Scientist: The binder covers a largely helical face of a vertebrate PDEase domain, where nonpolar side chains lie among charged ones and loops line the edge. It is a minibinder of 67 residues with two helices.

The target sequence is: MNMESQLGSLILATDISRQNDYLSRFRTHLDKQDLNLGNASHRHFILQMALKCADICNPCRPWELSKQWSEKVTEEFFHQGDIERKLKLEISPLCDSQSNSVGNIQRGFMAFVVEPLFLEWARFSDTRLSQTMLEHLRHNKARWREDPEEHPPGASKTLPQGCTEP

The starting binder is: RRKLIKLLRKLEKAHDYFLEQAVEILERASKSGSSSDDDDQELAIVLMILELIAEEMEKVIYKLENN

Structure prediction before any mutation:
Amino acid sequence: MNMESQLGSLILATDISRQNDYLSRFRTHLDKQDLNLGNASHRHFILQMALKCADICNPCRPWELSKQWSEKVTEEFFHQGDIERKLKLEISPLCDSQSNSVGNIQRGFMAFVVEPLFLEWARFSDTRLSQTMLEHLRHNKARWREDPEEHPPGASKTLPQGCTEP
Amino acid sequence: RRKLIKLLRKLEKAHDYFLEQAVEILERASKSGSSSDDDDQELAIVLMILELIAEEMEKVIYKLENN
């Protein structure tokens, strides 16, 4: 892989919307136990996964730090969803400000984006540090559940989640 | 060019993140008076990741300087 192709693929790896593809590939490698540090392609993939972890590691930090970062990320998600709505595109998961509270968004982000990544990372890097990060994540996810002002009663989502529903 | 600068910034943040982990491992090993097999394995993984990040940072810097 040439330098420009490698740089482009690293930039794409930090795009959360592509995470399911990266997780599927990572999980396959971990299941087969075939990651080989002598293989340049495998080293590049490990770097991609490491960058993803570093990009969204803040929910795995102690609560006070995690909360501040999570609020900023939610603002970014809502901005993305607003653009998608204006352009009549399918609104990305967790980005619809009209049907979600901040707490709902944070629990969803942690459960469907952050936790899946760090569970697989802990399989790759099975260390005390990885387990500590998962413990912080579990605590922070529960803390968002304990904030009832952030959780609207019974009607947290509209029937249409995007433009693709009949 | 802006995408390269953004990538370099992400690489720098990732380097700081994993460097912090390496320091924590070394401080634990120092306080115990010896390193365990678990400490050695943790450190080896973190150091490998730091090397990958540093190599990629060099590539990005070279591209920016020769663009």
């Amino acid at each position: 892989m040439n330098m420009e192709s490698q740089l482009g693929s690293l930039i794409l790896a930090t795009d959360i919307s592509r995470q399911n593809d990266y997780l599927s590939r990572f999980r396959t490698h971990l299941d087969k136990q075939d990651l080989n540090l002598g293989n340049a392609s495998h080293r590049h993939f490990i770097l991609q996964m490491a960058l993803k972890c570093a990009d969204i590691c803040n929910p795995c930090r102690p609560w006070e730090l995690s909360k501040q970062w999570s609020e900023k990320v939610t603002e970014e998600f809502f901005h993305q969803g607003d653009i998608e709505r204006k352009l009549k595109l399918e609104i990305s998961p967790l980005c619809d400000s009209q049907s979600n509270s901040v707490g709902n968004i944070q629990r969803g982000f942690m459960a469907f984006v952050v936790e899946p990544l760090f569970l697989e990372w802990a399989r790759f890097s099975d260390t005390r540090l990885s387990q500590t990060m998962l413990e912080h994540l579990r605590h922070n996810k529960a803390r968002w559940r304990e904030d009832p002002e952030e959780h609207p009663p019974g009607a947290s989502k509209t029937l249409p989640q995007g433009c693709t529903e009949p | 060019r802006r995408k390269l600068i953004k990538l370099l910034r992400k690489l720098e943040k990732a380097h700081d993140y994993f460097l912090e982990q390496a320091v924590e491992i070394l401080e634990r090993a120092s306080k115990s008076g010896s390193s365990s097999d678990d400490d050695d394995q943790e450190l080896a993984i973190v150091l490998m990741i730091l090397e990958l990040i540093a190599e990629e940072m060099e590539k990005v810097i070279y591209k920016l300087e020769n663009n």

How do the two meet?

Colleague: The binder's first helix runs from target Leu7 and Ile11 past Leu51 and Ala54 to Leu129. Its second returns from the loop around target Thr127, across Ile46 and Leu47, to Met3. All the structures and outcomes here are computed, and none is measured. Each variant is compared with the template, the best design up to that point.

Scientist: What happens with valine 60 to threonine, in the binder's second helix?

Colleague: Predicted affinity increases. Valine only grazes target Leu7, and the similarly sized, more polar threonine has no lasting contact with the target. Binder Lys59 also loses its hydrogen bond to target Gln6, and binder Lys63 its salt bridge to target Glu4, so the contacts don't explain the gain. Thr60 enters the template.

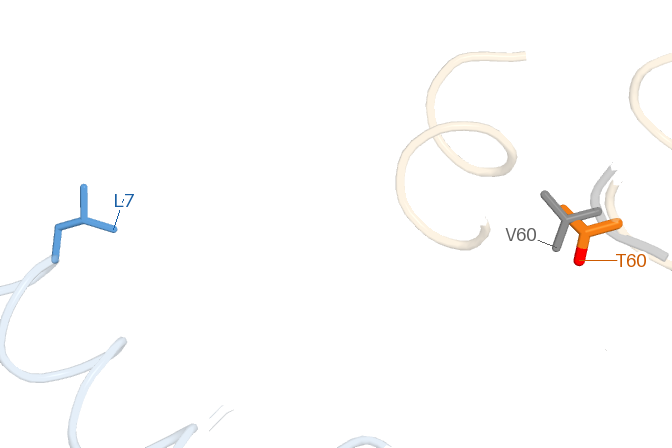
Valine 60 to threonine near target Leu7, with the old side chain in gray, the new one in orange and target residues in blue. Dashes in these pictures mark polar contacts in a single prediction; the description keeps to bonds found in a majority of the models.

Scientist: And lysine 31 to glutamate, in the first helix?

Colleague: Predicted binding is essentially unchanged. Neither side chain holds a contact with the target, which may be why reversing the charge matters so little. The template keeps lysine.

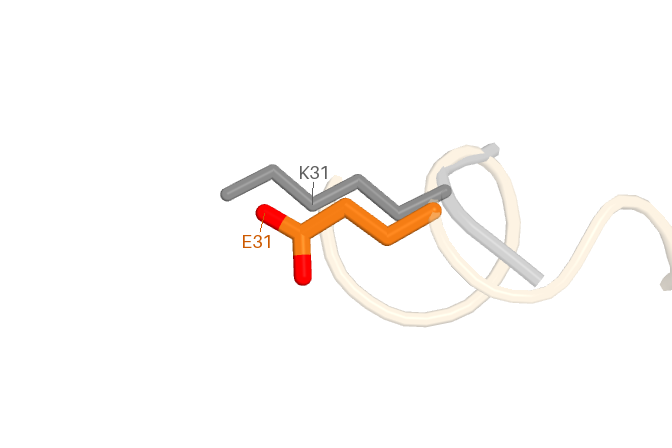
Lysine 31 to glutamate, with the old binder laid onto the new pose and no target residue near enough to draw.

Scientist: How does methionine 48 to phenylalanine fare, in the second helix?

Colleague: It is predicted to improve binding. In the template, methionine rests against target Leu37, whereas the ring also reaches Arg43 and Ile46. A broad, rigid side chain probably covers this patch more fully. Elsewhere, binder Lys6 meets target Ile11, binder Lys13 hydrogen bonds to the backbone of target Asp55, and binder Arg28 settles against target Arg128. Phe48 is carried forward.

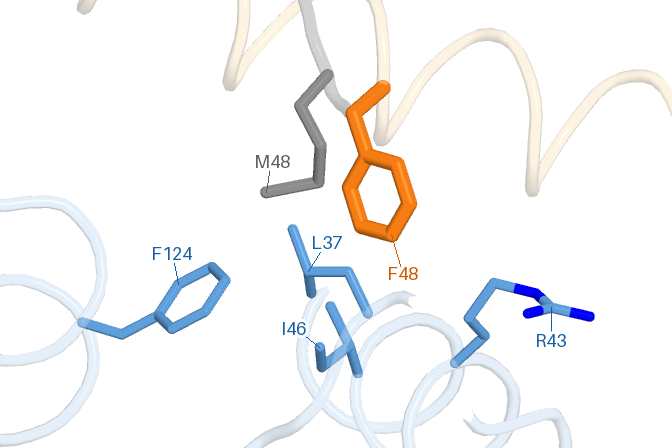
Methionine 48 to phenylalanine, with target Leu37, Arg43, Ile46 and Phe124.

Scientist: What about glutamine 21 to phenylalanine, in the first helix?

Colleague: Predicted affinity decreases sharply. Glutamine lies against target Leu129, and phenylalanine keeps that contact and adds Met133. But binder Lys6 leaves target Ile11, and binder Lys13 loses both its hydrogen bond and its salt bridge to target Asp55. The ring may shift the helix, gaining locally at a cost farther along. Gln21 stays.

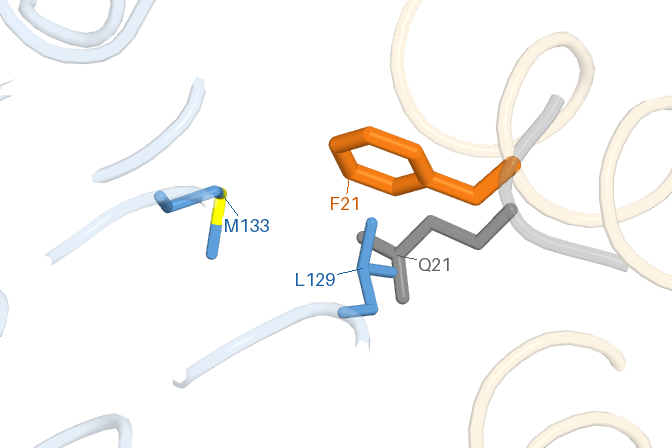
Glutamine 21 to phenylalanine, with target Leu129 and Met133.

Scientist: Earlier in that helix, what does leucine 11 to valine do?

Colleague: That variant is inferior by the score. Both side chains touch target Leu51, and binder Tyr17 even gains a contact with target Met133. Valine is shorter and less favorable in a helix, so it may fill the space less well. The template retains leucine.

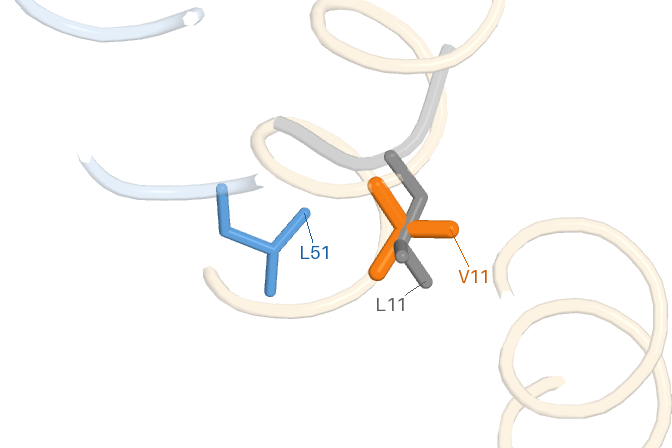
Leucine 11 to valine beside target Leu51.

Scientist: Suppose leucine 11 to isoleucine comes together with glutamate 42 to isoleucine and leucine 52 to histidine.

Colleague: Predicted binding is greatly reduced, and the binder can't be placed reliably on the target. In the template, binder Leu11 meets target Leu51, and binder Leu52 meets target Arg43 and Leu47. Binder Glu42 lies along target Thr127 and Leu129, hydrogen bonding to the former and to the backbone of the latter. Isoleucine can't make those bonds, and histidine brings polarity to a nonpolar contact, but no single edit can be blamed. None is kept.

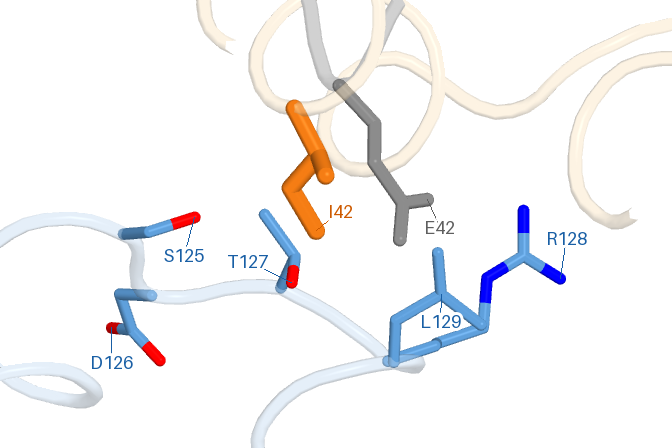
Glutamate 42 to isoleucine, with the variant laid onto the earlier design's pose, beside target Ser125 through Leu129.

Scientist: How about isoleucine 25 to leucine, in the first helix?

Colleague: It is predicted to impair binding. Either isomer contacts target Leu129, so the contacts alone give no reason. Isoleucine's branch near the backbone may simply fit better there, and it remains in the template.

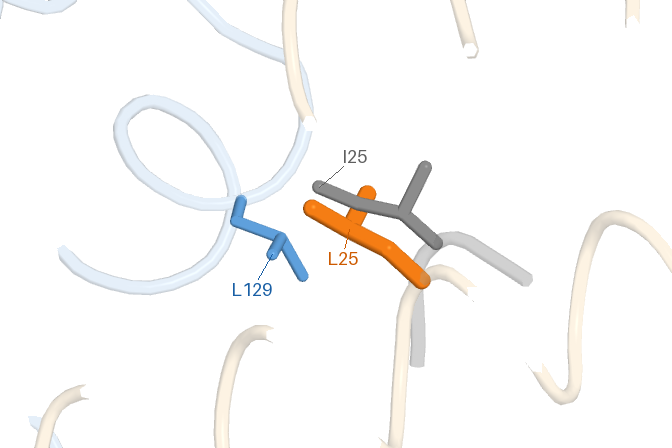
Isoleucine 25 to leucine beside target Leu129.

Scientist: What comes of isoleucine 45 to serine, in the second helix?

Colleague: Predicted affinity decreases. Isoleucine sits against Ser125 in a target loop, while the small serine hardly reaches it. Binder Glu24 also loses touch with target Leu129. Nonpolar bulk seems useful here even though the partner is polar, so Ile45 stays.

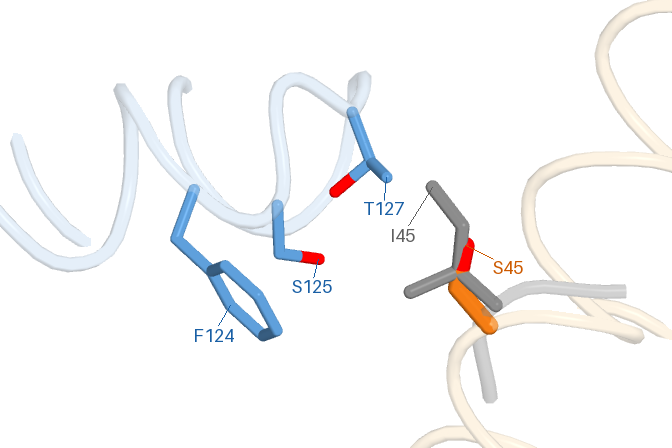
Isoleucine 45 to serine, with target Phe124, Ser125 and Thr127.

Scientist: Back in the first helix, what about leucine 11 to methionine?

Colleague: Predicted binding is reduced. Methionine still meets target Leu51, but binder Lys6 parts from target Ile11, and binder Lys13 loses its bonds to target Asp55. Since both a shorter and a longer, more flexible side chain fall behind, the site appears to prefer leucine's shape. Leu11 is retained.

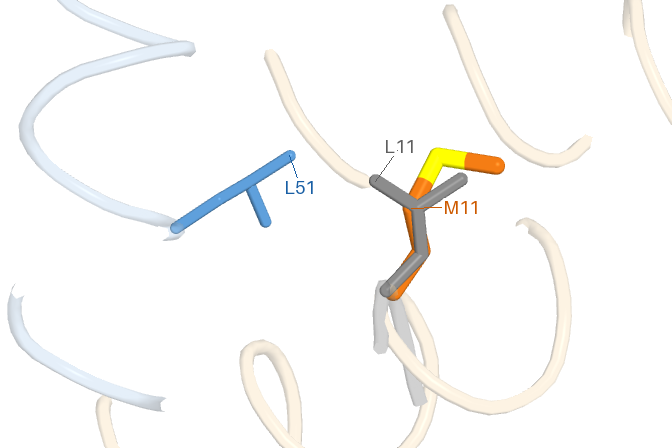
Leucine 11 to methionine beside target Leu51.

Scientist: And glutamate 56 to aspartate, in the second helix?

Colleague: The variant is inferior by the score. Both acids touch target Leu47, while binder Lys6 loses its contact with target Ile11. Aspartate has less hydrocarbon to offer a leucine, carries its charge closer to the backbone and is poorer in helices, any of which could contribute. The template is unaltered.

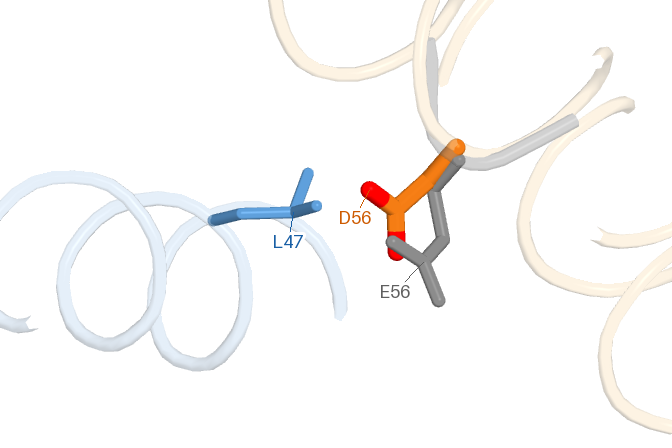
Glutamate 56 to aspartate beside target Leu47.

Scientist: What is the result of tyrosine 17 to alanine, in the first helix?

Colleague: It is predicted to impair binding severely. Tyrosine lies across target Ala54 and Cys57, but alanine just brushes Ala54, and binder Ile25 comes away from target Leu129. The ring probably fills the room over those small residues and helps seat the helix. Tyr17 stays.

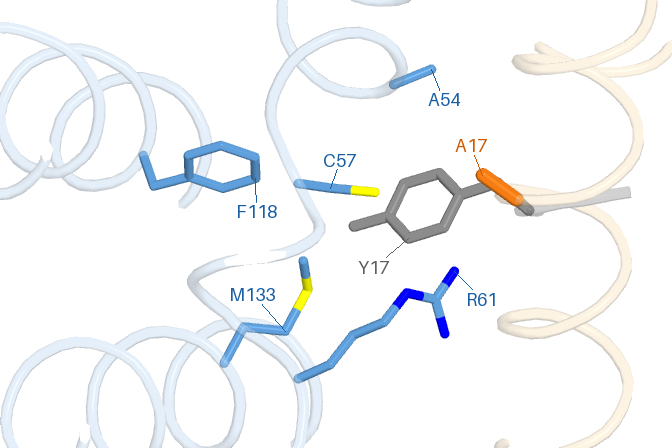
Tyrosine 17 to alanine, with target Ala54, Cys57, Arg61, Phe118 and Met133.

Scientist: How does glutamate 56 to leucine turn out?

Colleague: Predicted affinity decreases steeply. Glutamate rests against target Leu47, but with leucine no dependable binding arrangement emerges, so there are no new contacts to read. A leucine might seem a natural partner for another leucine, yet its branched end may need more room than the site offers. The edit is dropped.

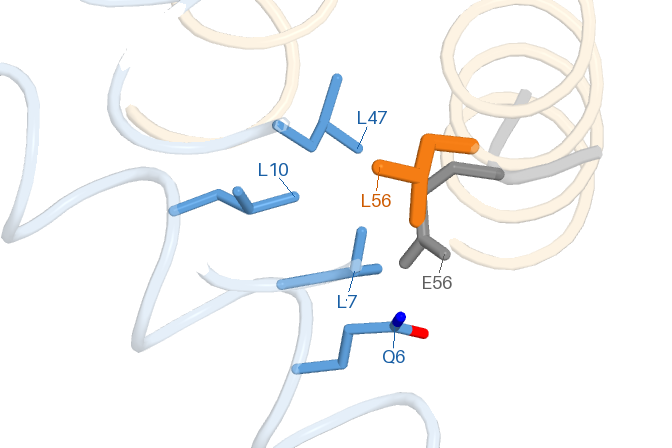
Glutamate 56 to leucine, with target Gln6, Leu7, Leu10 and Leu47.

Scientist: Take glutamate 20 to isoleucine, glutamine 21 to threonine and glutamate 24 to lysine together, all in the first helix.

Colleague: That variant is far inferior by the score, and its position on the target is uncertain. In the template, binder Glu20 forms a salt bridge with target Arg61, while binder Gln21 and Glu24 flank target Leu129. The edits remove that acid, add a positive charge and put two residues branched near the backbone side by side in a helix. Their effects can't be separated, and none goes forward.

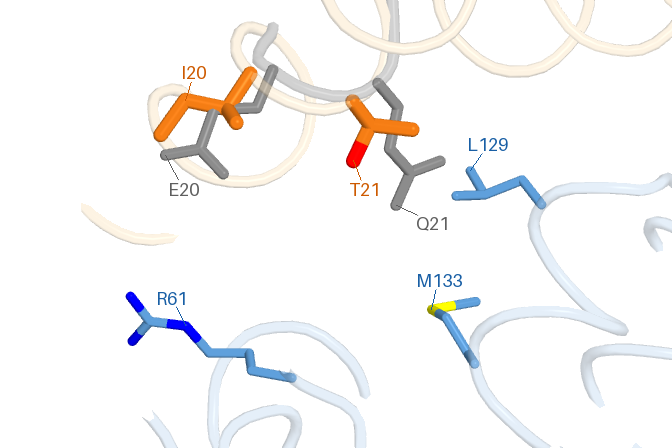
Glutamine 21 to threonine and glutamate 20 to isoleucine, with target Arg61, Leu129 and Met133.

Scientist: What does glutamate 56 to alanine give?

Colleague: Predicted binding is improved. Where glutamate presses on target Leu47, alanine lightly touches target Leu7, Leu10 and Leu47. Binder Leu7 gains a contact with target Ile11, and binder Lys59 meets target Met3 and hydrogen bonds to Gln6. That comes despite binder Lys6 leaving target Ile11 and binder Lys13 losing its salt bridge to target Asp55. Taken with aspartate and leucine, this suggests a tight nonpolar spot where a small, uncharged side chain lets the helix settle. Ala56 joins the template.

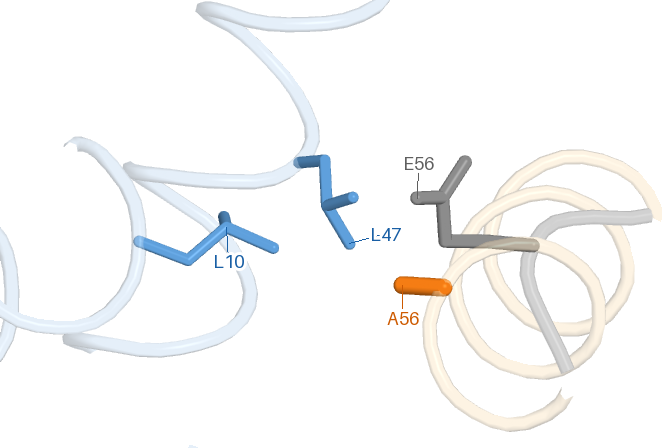
Glutamate 56 to alanine, with target Leu10 and Leu47.

Scientist: And arginine 28 to glutamine, in the first helix?

Colleague: Predicted affinity stays about level. The binder's arginine lies against target Arg128, like charge beside like, and glutamine removes that repulsion along with most of the contact. Binder Glu42 shifts its backbone hydrogen bond from target Leu129 to Arg128 and stops touching Leu129, and binder Lys13 loses its hydrogen bond to target Asp55. Gains and losses may cancel. Arg28 stays.

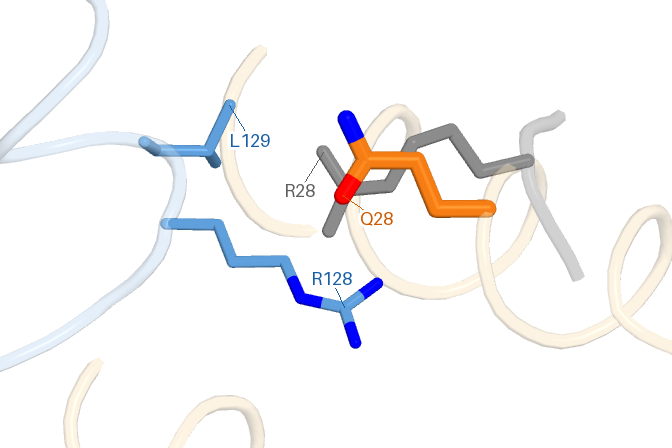
Arginine 28 to glutamine, with target Arg128 and Leu129.

Scientist: What about leucine 19 to methionine, in the same helix?

Colleague: Predicted binding is effectively unchanged. Neither residue engages the target in a sustained way, so exchanging one nonpolar side chain for another plausibly leaves the interface alone. Leucine remains.

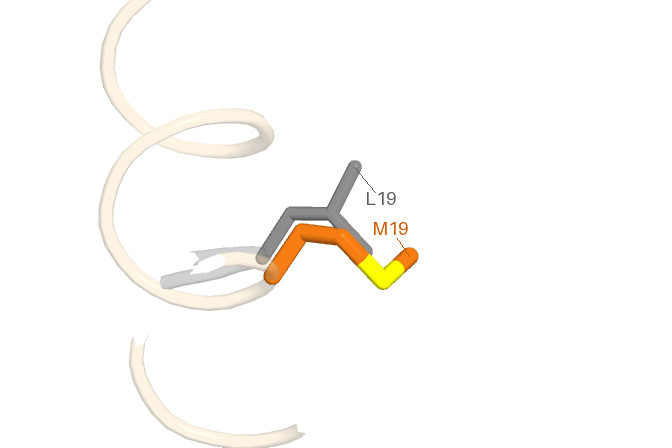
Leucine 19 to methionine, with no target residue within drawing range.

Scientist: How does the binder's leucine 7 to methionine compare?

Colleague: Predicted affinity decreases. This first-helix leucine nestles among target Leu7, Leu10 and Ile11, and methionine keeps only Leu10 and Ile11. Binder Lys13 also loses its hydrogen bond to the backbone of target Asp55. A forked side chain seems to span this cluster better than a straight one, so the template keeps leucine.

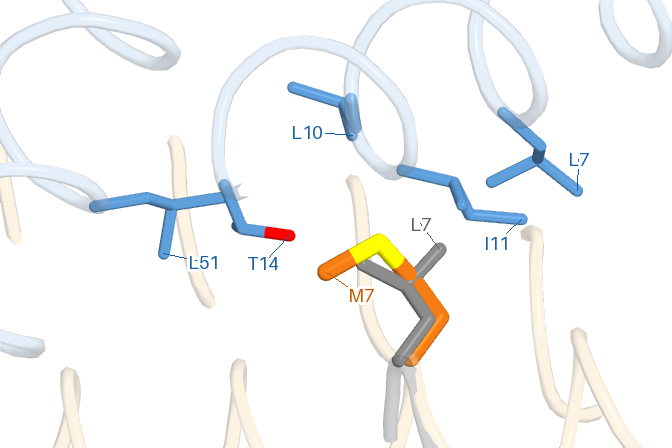
Binder leucine 7 to methionine, with target Leu7, Leu10, Ile11, Thr14 and Leu51.

Scientist: What if leucine 7 to lysine is combined with aspartate 39 to leucine and alanine 56 to serine?

Colleague: Predicted binding is drastically reduced, with no trustworthy placement of the binder. In the template, binder Leu7 sits in that nonpolar cluster, binder Ala56 skims the target's leucines, and binder Asp39, in the second helix, only just reaches target Arg128. Putting a charge into the cluster is a plausible cause, but the other edits could matter too. All are discarded.

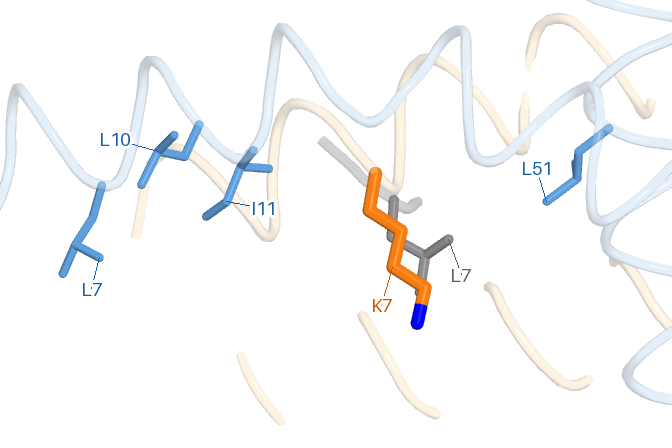
Binder leucine 7 to lysine, with target Leu7, Leu10, Ile11 and Leu51.

Scientist: And leucine 4 to glutamate, with glutamate 24 to isoleucine and lysine 63 to histidine?

Colleague: Together they are predicted to improve binding. In the first helix, binder position 4 gives up its contact with target Leu7, while Ile24 meets target Leu129 as the glutamate does. In the second, His63 keeps the lysine's contact with target Leu7 but loses the contact and salt bridge with target Glu4. Binder Lys13 also loses its hydrogen bond to target Asp55. Isoleucine may be a better partner for Leu129, but the contacts don't account for the gain and no edit is isolated. All three enter the template.

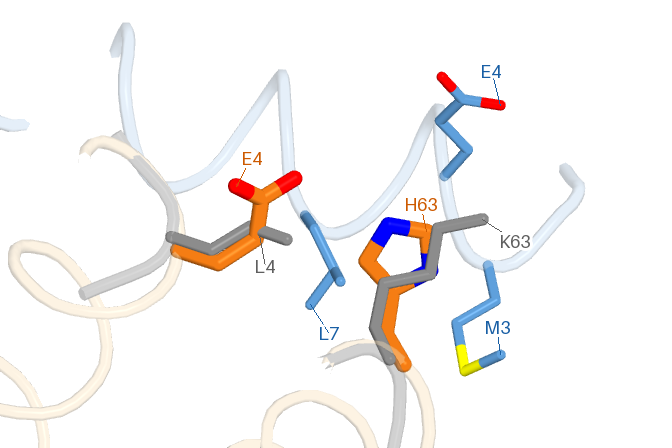
Lysine 63 to histidine and leucine 4 to glutamate in the binder, with target Met3, Glu4 and Leu7.

Scientist: Which design comes out best overall?

Colleague: That last variant, which carries Glu4, Ile24, Phe48, Ala56, Thr60 and His63. Its predicted affinity is far above that of the starting binder, and its interface is modelled with confidence.

Its sequence is: RRKEIKLLRKLEKAHDYFLEQAVIILERASKSGSSSDDDDQELAIVLFILELIAEAMEKTIYHLENN

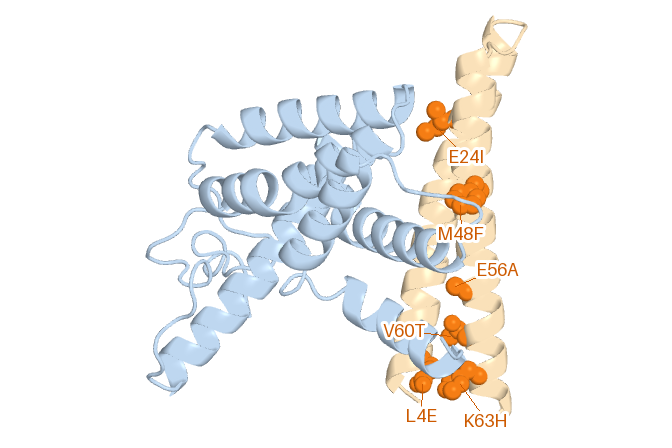
The whole final complex, with the target in pale blue, the binder in pale orange and side chains that differ from the start as orange spheres.

Scientist: So what does this target want from a binder?

Colleague: The predictions favor nonpolar side chains of well-matched shape. On the binder's first helix, that means Leu7 in the target's Leu7, Leu10 and Ile11 cluster, Leu11 against target Leu51, Tyr17 over target Ala54 and Cys57, and Ile25 on target Leu129. On the second, they favor Ile45 by target Ser125, the broad Phe48 across target Leu37, Arg43 and Ile46, and a small alanine at position 56. Threonine is preferred to valine at position 60, for unclear reasons.

Other contacts are present but untested individually. Binder Phe18 and Ile49 meet target Trp121, and binder Leu52 meets target Leu47. Binder Lys10 and Glu20 pair with target Asp55 and Arg61, while binder Glu42 and Lys59 hydrogen bond to target Leu129 and Gln6.

Binder positions 19, 28 and 31 tolerate the edits tried. The predictions argue against shrinking Tyr17 or Ile45, replacing Gln21 with a bulky ring, or putting leucine or aspartate at position 56. At positions 7, 11 and 25, they disfavor even the conservative replacements tried, so shape appears to matter as well as nonpolar character.